# Binding a mixed aromatic and charged face on a DinB-like protein

The target is a DinB-like domain-containing protein from Cytophagales, and the site chosen on it poses a mixed chemical problem. Greasy aromatic and proline surface lies beside arginines, a lysine, aspartates and histidines, so a binder must bury apolar side chains while also answering charges of both signs. The binder here is a 63-residue minibinder built from three helices and a short C-terminal tail.

Every structure and outcome below is a model's prediction, and none has been tested at the bench.

Target sequence: MNPFSTPPAATEYAPFYHTYVRLIPGDPLAALRAQPQELRRLLAGLTEEQALLRYAPGKWSIKESLVHMVDTERIFAYRALRIARADTTPLPGFDQDDYVPASGADARPLADILREYDTVRAASLSLLESVTAEMVGRQGTASGQPVSVRALAYILAGHEAHHLHILQERYLPQLAG

Starting binder sequence: MPNLEKMDFDQLMDELLDAKEGNFKEEYAEVKKQIAKLYAAGKVTTPENKAAYKWLAKGEIPF

A model of the two together, with the target as the first chain:
């Protein structure tokens, strides 16, 4: 049984994050291992032009959404690293609405974004697989709120589950024409 | 208008996140208002969802 098989208690994360934690029914590492294949299934055959689709005016393009997922994973994995090392330094928040327009995502080839996604996921999994039962419950402060290593894994996997759902339900149907 | 009035708390939170992620400020405010109506009507029932609502009512989402 891996250290992440028990979900985080409500005290291990800011209450807002329950919207992500609830999406992961018992093993965030299993979810993180499965999600790259699911993403590639959803994006199979997507052209560069289709990857620029916004399903409504002002929404992110598919490319921007993918880069957002990768940026968020890097930040959550960074938080997990520091907290797993018992580092109690308060960690800053970030504003995804500033990061996405600054990312240049639409100018990147889709294959390049997906290569980054794979390398970031591999690094995240390597880190989280190294977390012991003693480390998993360690808590720190991020964006002014408590968070445990366990909670970060659930939040990371749940955040991606949310974006995969949005991709499937809102973006991909727009491509059927 | 989307059928916000027919959504439960989890569905409304998904809409709220989607509006936030697209910087749709008017839609975000509309969904947040509907969440407040749901809470006032006693339809946000689990402790986790009540805590999420109380956090949301304080202000910004903490990334």
């Amino acid at each position: 049984m891996n250290p992440f098989s028990t979900p985080p208690a409500a005290t291990e994360y800011a209450p807002f994050y329950h919207t992500y934690v609830r999406l992961i029914p018992g093993d965030p590492l299993a979810a993180l291992r499965a999600q790259p294949q699911e993403l590639r299934r959803l994006l199979a055959g997507l052209t560069e032009e289709q990857a620029l689709l916004r399903y409504a005016p002002g929404k992110w393009s598919i490319k921007e959404s993918l880069v957002h997922m990768v940026d968020t994973e890097r930040i959550f994995a960074y938080r997990a690293l520091r907290i797993a090392r018992a580092d109690t330094t308060p960690l800053p928040g970030f504003d995804q609405d500033d990061y996405v327009p600054a990312s240049g995502a639409d100018a990147r080839p889709l294959a390049d974004i997906l290569r980054e996604y794979d390398t970031v996921r591999a690094a995240s999994l390597s880190l989280l697989e190294s977390v012991t039962a003693e480390m998993v419950g360690r808590q720190g402060t991020a964006s002014g709120q408590p968070v445990s290593v366990r909670a970060l894994a659930y939040i990371l996997a749940g955040h991606e589950a949310h974006h995969l759902h949005i991709l499937q339900e809102r973006y991909l149907p727009q491509l059927a024409g | 208008m989307p059928n916000l009035e027919k959504m439960d708390f989890d569905q409304l939170m998904d809409e709220l996140l989607d509006a936030k992620e697209g910087n749709f400020k008017e839609e975000y405010a509309e969904v947040k208002k509907q969440i407040a109506k749901l809470y006032a009507a006693g339809k946000v029932t689990t402790p986790e969802n009540k805590a999420a609502y109380k956090w949301l009512a304080k202000g910004e989402i903490p990334f």

In the starting model, the binder's helix 1 sends Asp10, Asp14, Glu15 and Asp18 toward target Arg22, Lys59 and Arg170. Leu17 and, from helix 3, Trp55 cover target Phe16, while the tail residue Phe63 rests on target Tyr17 and Phe94. Each variant is compared with the working design, which changes only when a variant is predicted to improve on it.

## Phe24Ser

Binder Phe24, in the loop after helix 1, lies against target Pro57 and Lys59. Under Phe24Ser, the predicted affinity of this binder does not move, and the working design stays as it was. Ser24 makes no lasting contact with the target. The small polar side chain probably gives up little because the aromatic ring was contributing little.

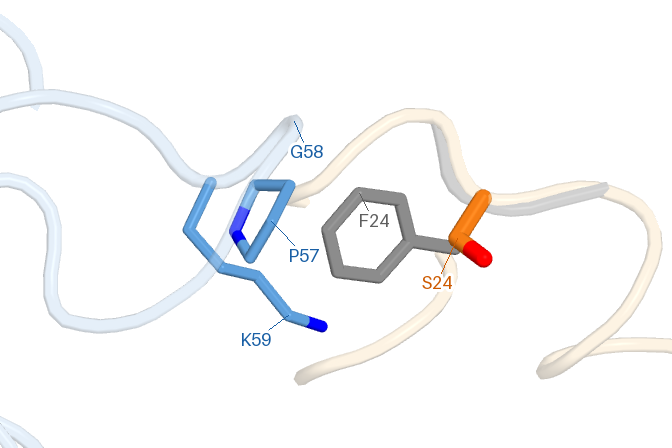
Phe24Ser in close-up, with the old side chain gray, the new one orange and target residues Pro57, Gly58 and Lys59 blue. Only one of the repeated predictions is pictured each time, with dashes for its possible hydrogen bonds; the text goes by what most predictions agree on, which may be fewer bonds.

## Glu15Asp

Binder Glu15, on helix 1, forms a salt bridge with target Arg170. The Glu15Asp variant's engagement with the target likely remains steady, so the substitution is not carried forward. Asp15 keeps the salt bridge. Both side chains are acidic, which probably explains the similar result.

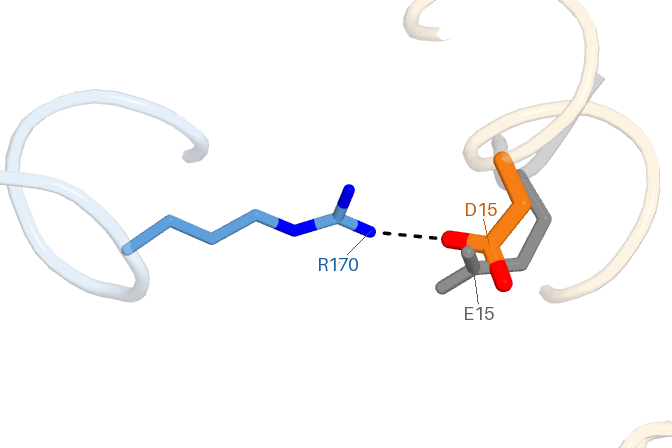
Glu15Asp in close-up, with target residue Arg170.

## Ala29Lys

Binder Ala29 sits on helix 2 and has no steady contact with the target. Computed for Ala29Lys: unaltered binding to the target, and the working design is kept. Lys29 finds no partner on the target either, so a neutral result is unsurprising.

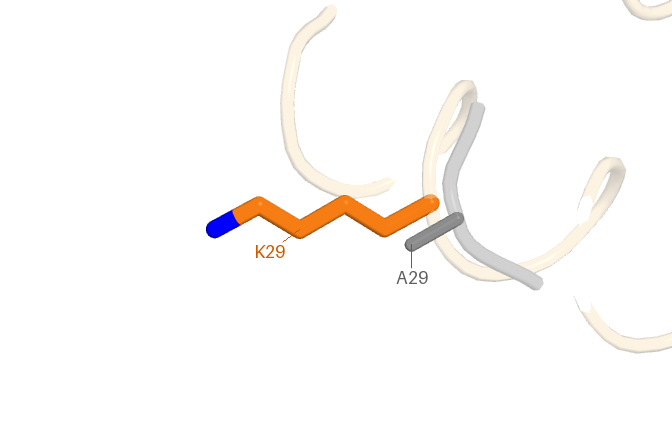
Ala29Lys in close-up, with no target residue close enough to be drawn.

## Gly22Leu

Binder Gly22, in the loop after helix 1, only grazes target Gly58 and Lys59. If Gly22Leu is applied to the binder, binding is predicted to go down, and the substitution is dropped. The model does not settle on a placement for Leu22. A likely reason is bulk: glycine has no side chain, and leucine needs room that this loop may not offer.

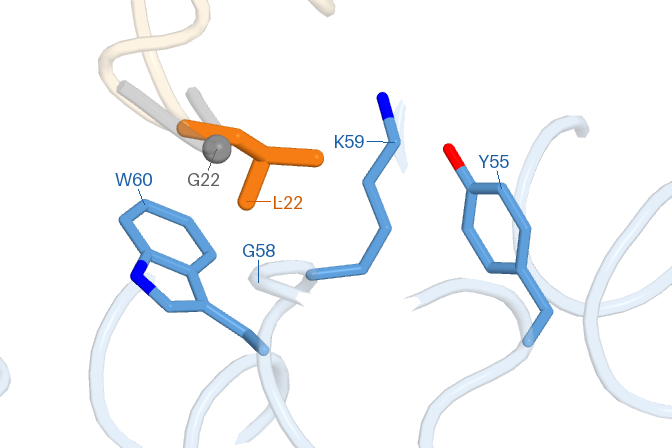
Gly22Leu in close-up, with target residues Tyr55, Gly58, Lys59 and Trp60.

## Trp55Phe

Binder Trp55, on helix 3, covers target Pro15, Phe16 and Gln145. Under Trp55Phe, the predicted affinity of this binder moves upward, and the variant becomes the working design. Phe55 keeps all three contacts and adds target Ala14. The smaller aromatic ring probably suits this apolar patch better than the larger indole.

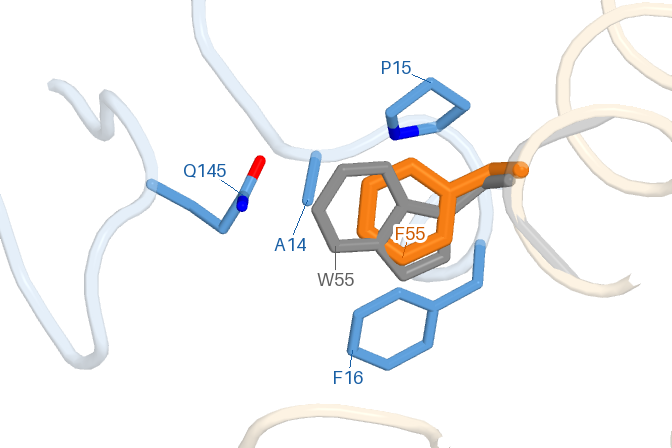
Trp55Phe in close-up, with target residues Ala14, Pro15, Phe16 and Gln145.

## Phe55Leu

The same position is tried again, starting from Phe55 and its contacts with target Ala14, Pro15, Phe16 and Gln145. The Phe55Leu variant's engagement with the target likely fades, and Phe55 stays. Leu55 reaches only Pro15. Leucine is apolar but lacks an aromatic ring, and the lost coverage probably accounts for the drop.

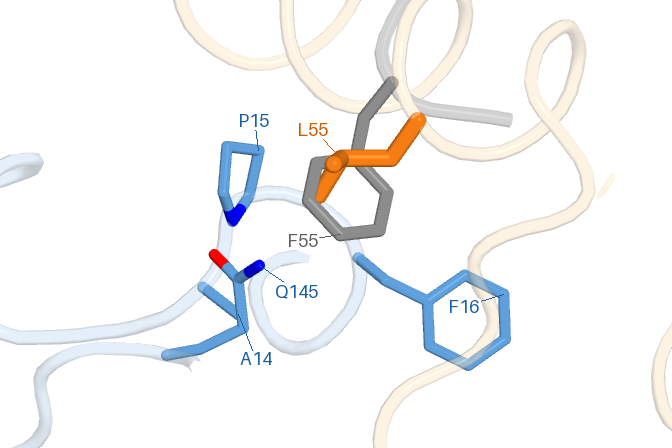
Phe55Leu in close-up, with target residues Ala14, Pro15, Phe16 and Gln145.

## Glu21Trp

Binder Glu21, in the loop after helix 1, now rests on target Trp60 and Gln96 and hydrogen-bonds to target His163. Computed for Glu21Trp: unaltered binding to the target, so Glu21 remains. Trp21 touches more, lying against target Trp60, His68, Gln96 and His163 and hydrogen-bonding to His162. Meanwhile the tail loses its backbone hydrogen bond to target Ser143. The broader contact may simply be offset elsewhere.

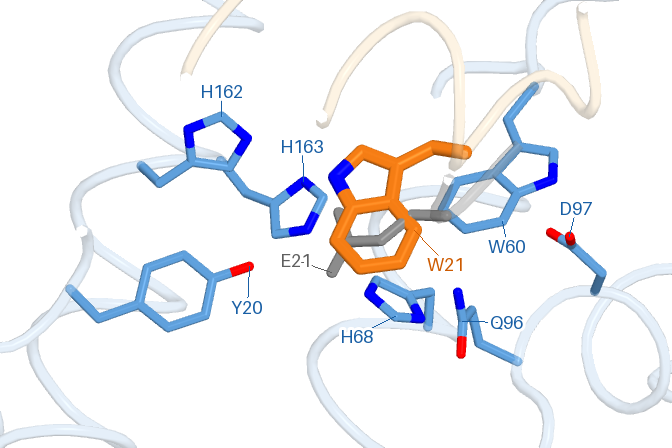
Glu21Trp in close-up, with target residues Tyr20, Trp60, His68, Gln96, Asp97, His162 and His163.

## Ala51Val, Phe55Val and Pro62Tyr

Three substitutions arrive together. On helix 3 of the binder, Ala51 touches target Pro15 and Phe55 covers its apolar patch; in the tail, Pro62 lies on target Phe16. If Ala51Val, Phe55Val and Pro62Tyr are applied to the binder, binding is predicted to go down, and none is kept. Val51 still meets Pro15, Val55 retains only Pro15 and Phe16, and Tyr62 shifts to target Asp95. The shrunken side chain at 55 may contribute, but the three effects cannot be separated.

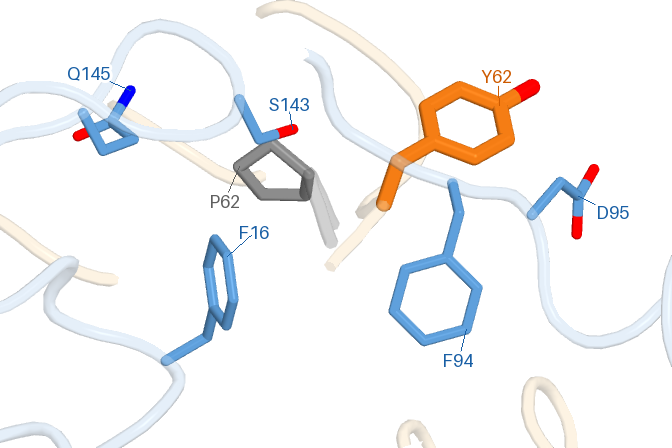
Pro62Tyr in close-up, with target residues Phe16, Phe94, Asp95, Ser143 and Gln145.

## Lys20Glu

Binder Lys20, on helix 1, brushes target Gln96 and Asp97 in the working design. Under Lys20Glu, the predicted affinity of this binder moves downward, and Lys20 is retained. Glu20 brushes the same two residues, so the contacts look alike. The charge does not: an acidic side chain near Asp97 probably meets repulsion where lysine met attraction.

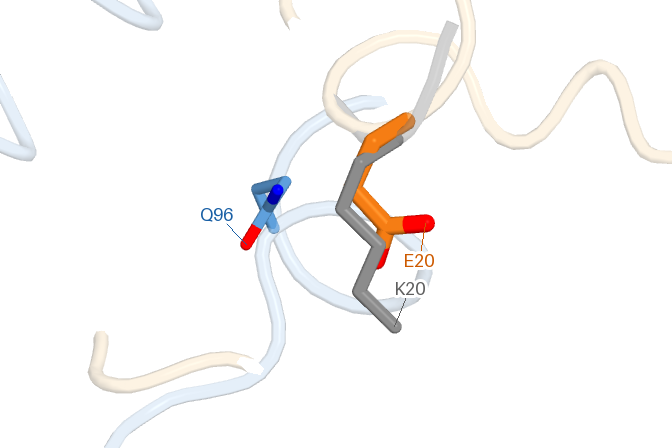
Lys20Glu in close-up, with target residue Gln96.

## Glu15Gln

Binder Glu15 still holds its salt bridge with target Arg170. The Glu15Gln variant's engagement with the target likely remains steady, and the working design is unchanged. Gln15 replaces the salt bridge with a hydrogen bond to Arg170. A polar partner for the arginine seems to be enough here, even without a full charge.

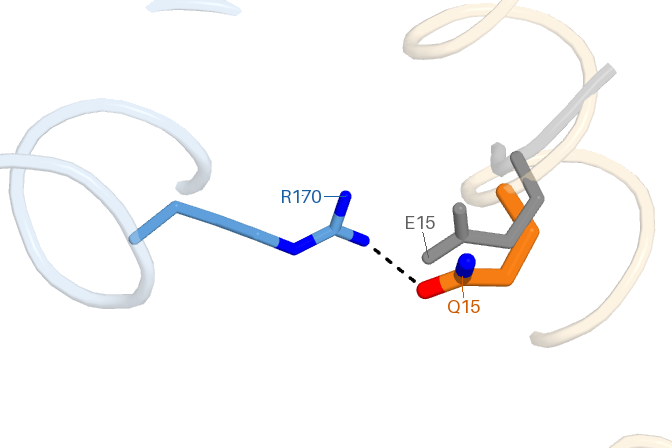
Glu15Gln in close-up, with target residue Arg170.

## Asn23Arg

Binder Asn23, in the loop after helix 1, packs against target Asp97 and hydrogen-bonds to it through its own backbone. Computed for Asn23Arg: unaltered binding to the target, and Asn23 stays. Arg23 still packs against Asp97, now with its side chain hydrogen-bonded to that residue's backbone. One polar contact appears to stand in for another.

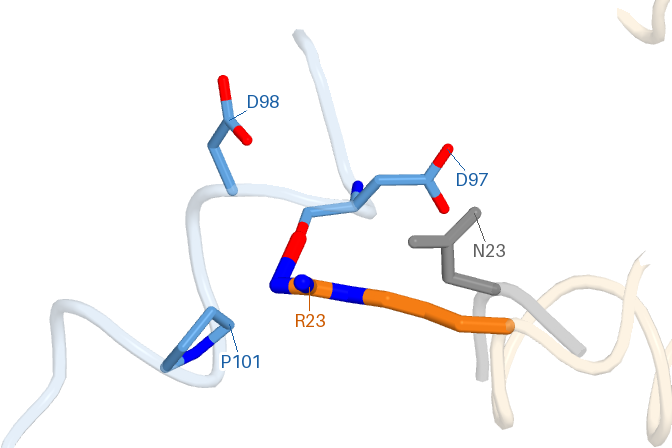
Asn23Arg in close-up, with target residues Asp97, Asp98 and Pro101.

## Glu21Asp

Binder Glu21 rests on target Trp60 and Gln96, with a hydrogen bond to His163. If Glu21Asp is applied to the binder, binding is predicted to go up, and Asp21 enters the working design. Asp21 keeps Trp60 and trades the His163 hydrogen bond for one to Gln96, while the tail's backbone hydrogen bond to Ser143 disappears. These contacts do not explain the gain; a shorter acidic side chain may simply fit the loop better.

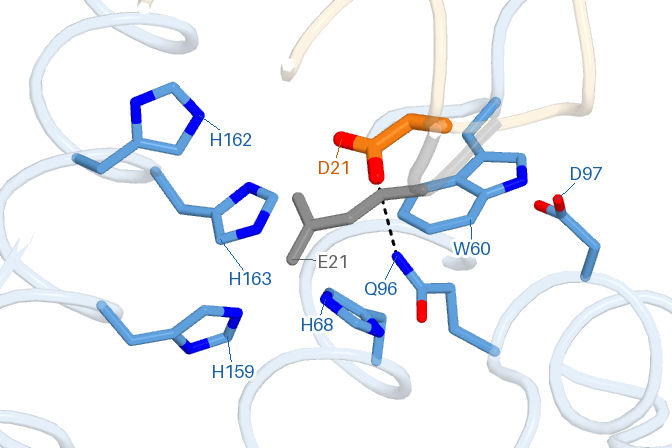
Glu21Asp in close-up, with target residues Trp60, His68, Gln96, Asp97, His159, His162 and His163.

## Leu17Phe

Binder Leu17, on helix 1, sits against target Phe16, Tyr20 and His162. Under Leu17Phe, the predicted affinity of this binder does not move, and Leu17 is kept. Phe17 holds Phe16 and Tyr20 but lets go of His162. Both side chains are apolar, which probably keeps the balance level.

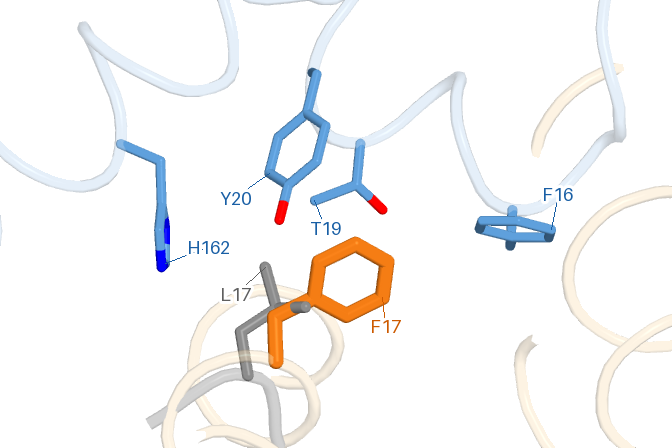
Leu17Phe in close-up, with target residues Phe16, Thr19, Tyr20 and His162.

## Phe55Trp

This substitution puts tryptophan back at binder position 55, where Phe55 covers target Ala14, Pro15, Phe16 and Gln145. The Phe55Trp variant's engagement with the target likely fades by a wide margin, and Phe55 remains. Trp55 loses Ala14, though it gains a hydrogen bond to Gln145. The extra bulk is again the likeliest fault, and the added hydrogen bond evidently does not make up for it in the prediction.

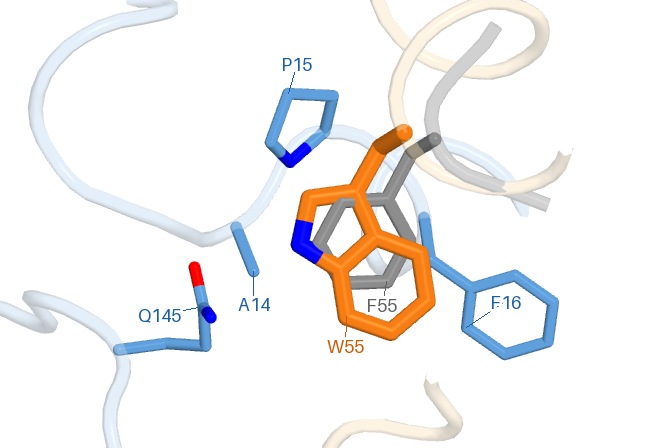
Phe55Trp in close-up, with target residues Ala14, Pro15, Phe16 and Gln145.

## Glu15Leu

Binder Glu15 once more starts from its salt bridge with target Arg170. Computed for Glu15Leu: weaker binding to the target, so Glu15 is kept. Leu15 merely skims Arg170. An apolar side chain cannot pair with the arginine, whereas the acidic and amide side chains tried here could, and that is the probable cause.

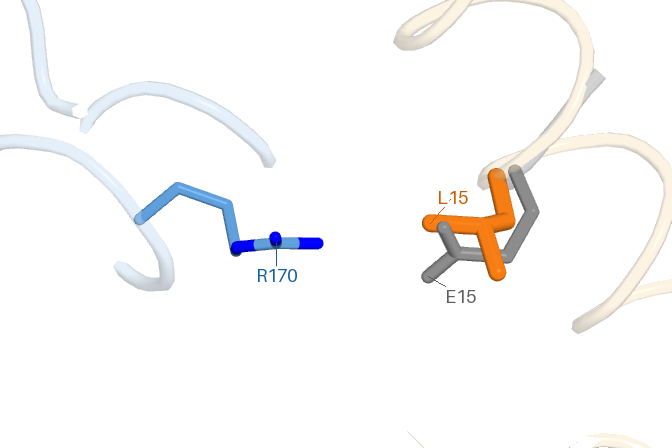
Glu15Leu in close-up, with target residue Arg170.

## Ala19Met, Glu27Leu and Pro62Ala

Again three substitutions come as a set. Binder Ala19 (helix 1) grazes target Lys59, Glu27 (helix 2) forms a salt bridge with Lys59, and Pro62 (tail) lightly touches target Tyr17 and Ser143. If Ala19Met, Glu27Leu and Pro62Ala are applied to the binder, binding is predicted to go down a long way, and all three are discarded. Met19 and Ala62 make only slight contact, and Leu27 makes none that lasts. Losing the charge pairing with Lys59 may matter, but no single substitution can be blamed.

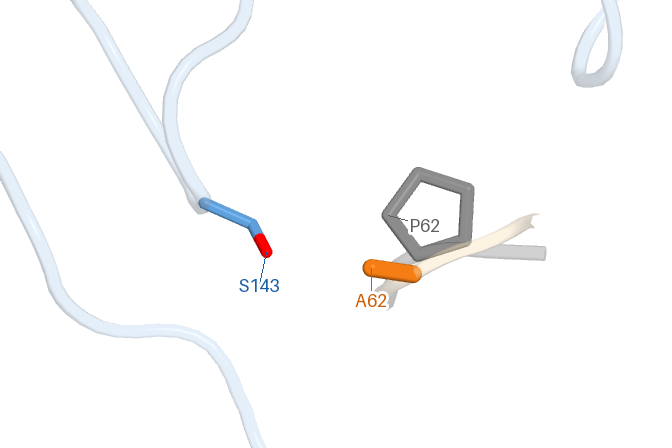
Pro62Ala in close-up, with target residue Ser143.

## Asp14Ile

Binder Asp14, on helix 1, lightly touches target Arg22, His162, His165 and Arg170 in the working design, without the salt bridge to Arg22 seen at the start. Under Asp14Ile, the predicted affinity of this binder moves upward by a large margin, and Ile14 is carried forward. Ile14 also makes only light contact, with Arg22, His162, Ile166 and Arg170. An apolar side chain may be more at ease near Ile166, but the contacts do not account for so large a gain.

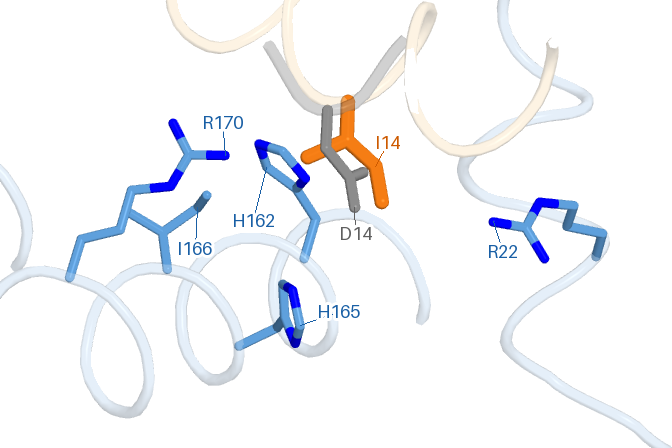
Asp14Ile in close-up, with target residues Arg22, His162, His165, Ile166 and Arg170.

## Phe24Gln, Pro62Lys and Phe63His

This variant changes the loop and the tail of the binder together. Phe24 rests on target Gly58 and Lys59, Pro62 on Phe16, and Phe63 on Phe16, Tyr17, Phe94 and Gln96. The engagement of the variant with Phe24Gln, Pro62Lys and Phe63His likely intensifies, and all three join the working design. Gln24 adds a side-chain hydrogen bond to the backbone of Gly58, Lys62 moves onto Gly93 and Phe94, and His63 keeps the aromatic contacts while hydrogen-bonding to Tyr17. Added polar contacts probably help, though the share of each substitution is unknown.

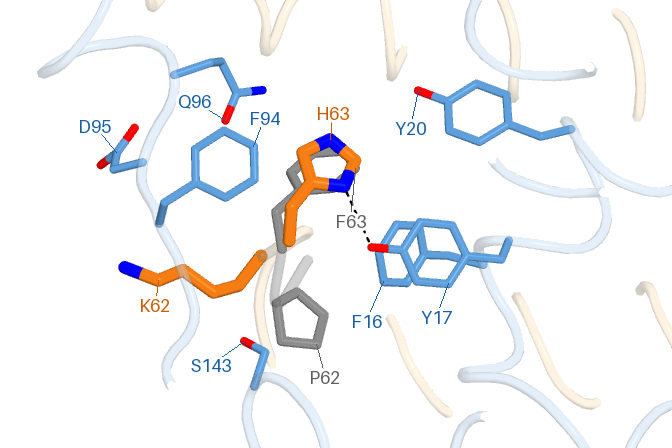
Phe63His and Pro62Lys in close-up, with target residues Phe16, Tyr17, Tyr20, Phe94, Asp95, Gln96 and Ser143.

## His63Glu

Binder His63, at the end of the tail, packs on target Phe16, Tyr17 and Phe94, hydrogen-bonds to Tyr17, and pairs through its backbone with Arg79 and Phe94. Computed for His63Glu: weaker binding to the target, so His63 stays. Glu63 still touches the three aromatic residues but swaps the Tyr17 hydrogen bond for one to Gln96 and loses the backbone pairing with Phe94. An acidic side chain without a ring is probably a poorer match for this aromatic surrounding.

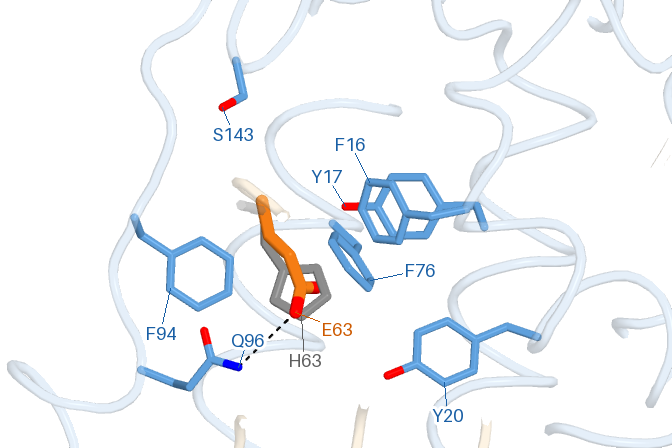
His63Glu in close-up, with target residues Phe16, Tyr17, Tyr20, Phe76, Phe94, Gln96 and Ser143.

## The best design and what this target wants

The best design overall is the variant that brought in Gln24, Lys62 and His63, on top of Phe55, Asp21 and Ile14. It is predicted to bind far better than the starting binder.

Final binder sequence: MPNLEKMDFDQLMIELLDAKDGNQKEEYAEVKKQIAKLYAAGKVTTPENKAAYKFLAKGEIKH

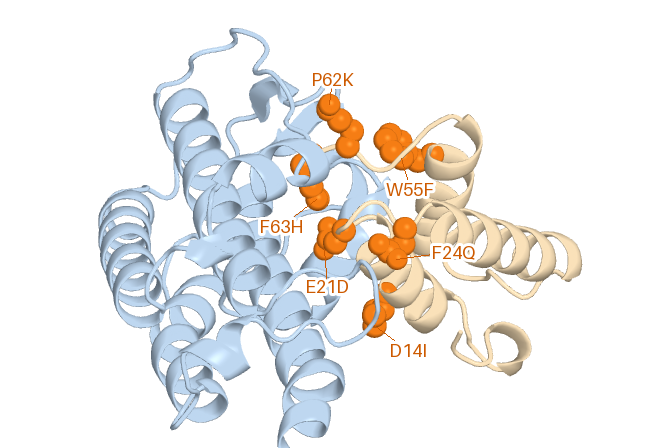
The whole final complex, with the target pale blue, the binder pale orange and the side chains that differ from the start shown as orange spheres.

The predictions favor a binder that treats this site as several small neighborhoods. On helix 3, position 55 wants phenylalanine against target Pro15 and Phe16: tryptophan and leucine each fare worse there. On helix 1, position 17 accepts leucine or phenylalanine, position 15 needs a polar side chain for target Arg170, and position 20 should stay basic near target Asp97. Isoleucine is strongly favored over aspartate at position 14, for reasons the contacts leave open.

In the loop, the predictions favor aspartate at 21 over glutamate or tryptophan, and glycine rather than leucine at 22. Position 24 tolerates serine; glutamine there, lysine at 62 and histidine at 63 are favored only as a set. Of these, histidine at 63 has further support, since glutamate in its place is predicted to be weaker.

What to avoid, on this evidence, is an acid at 20, a purely apolar side chain at 15, and extra bulk at 22 or 55. Removing the acid at 27, which pairs with target Lys59, also looks risky, but that was seen only alongside other changes.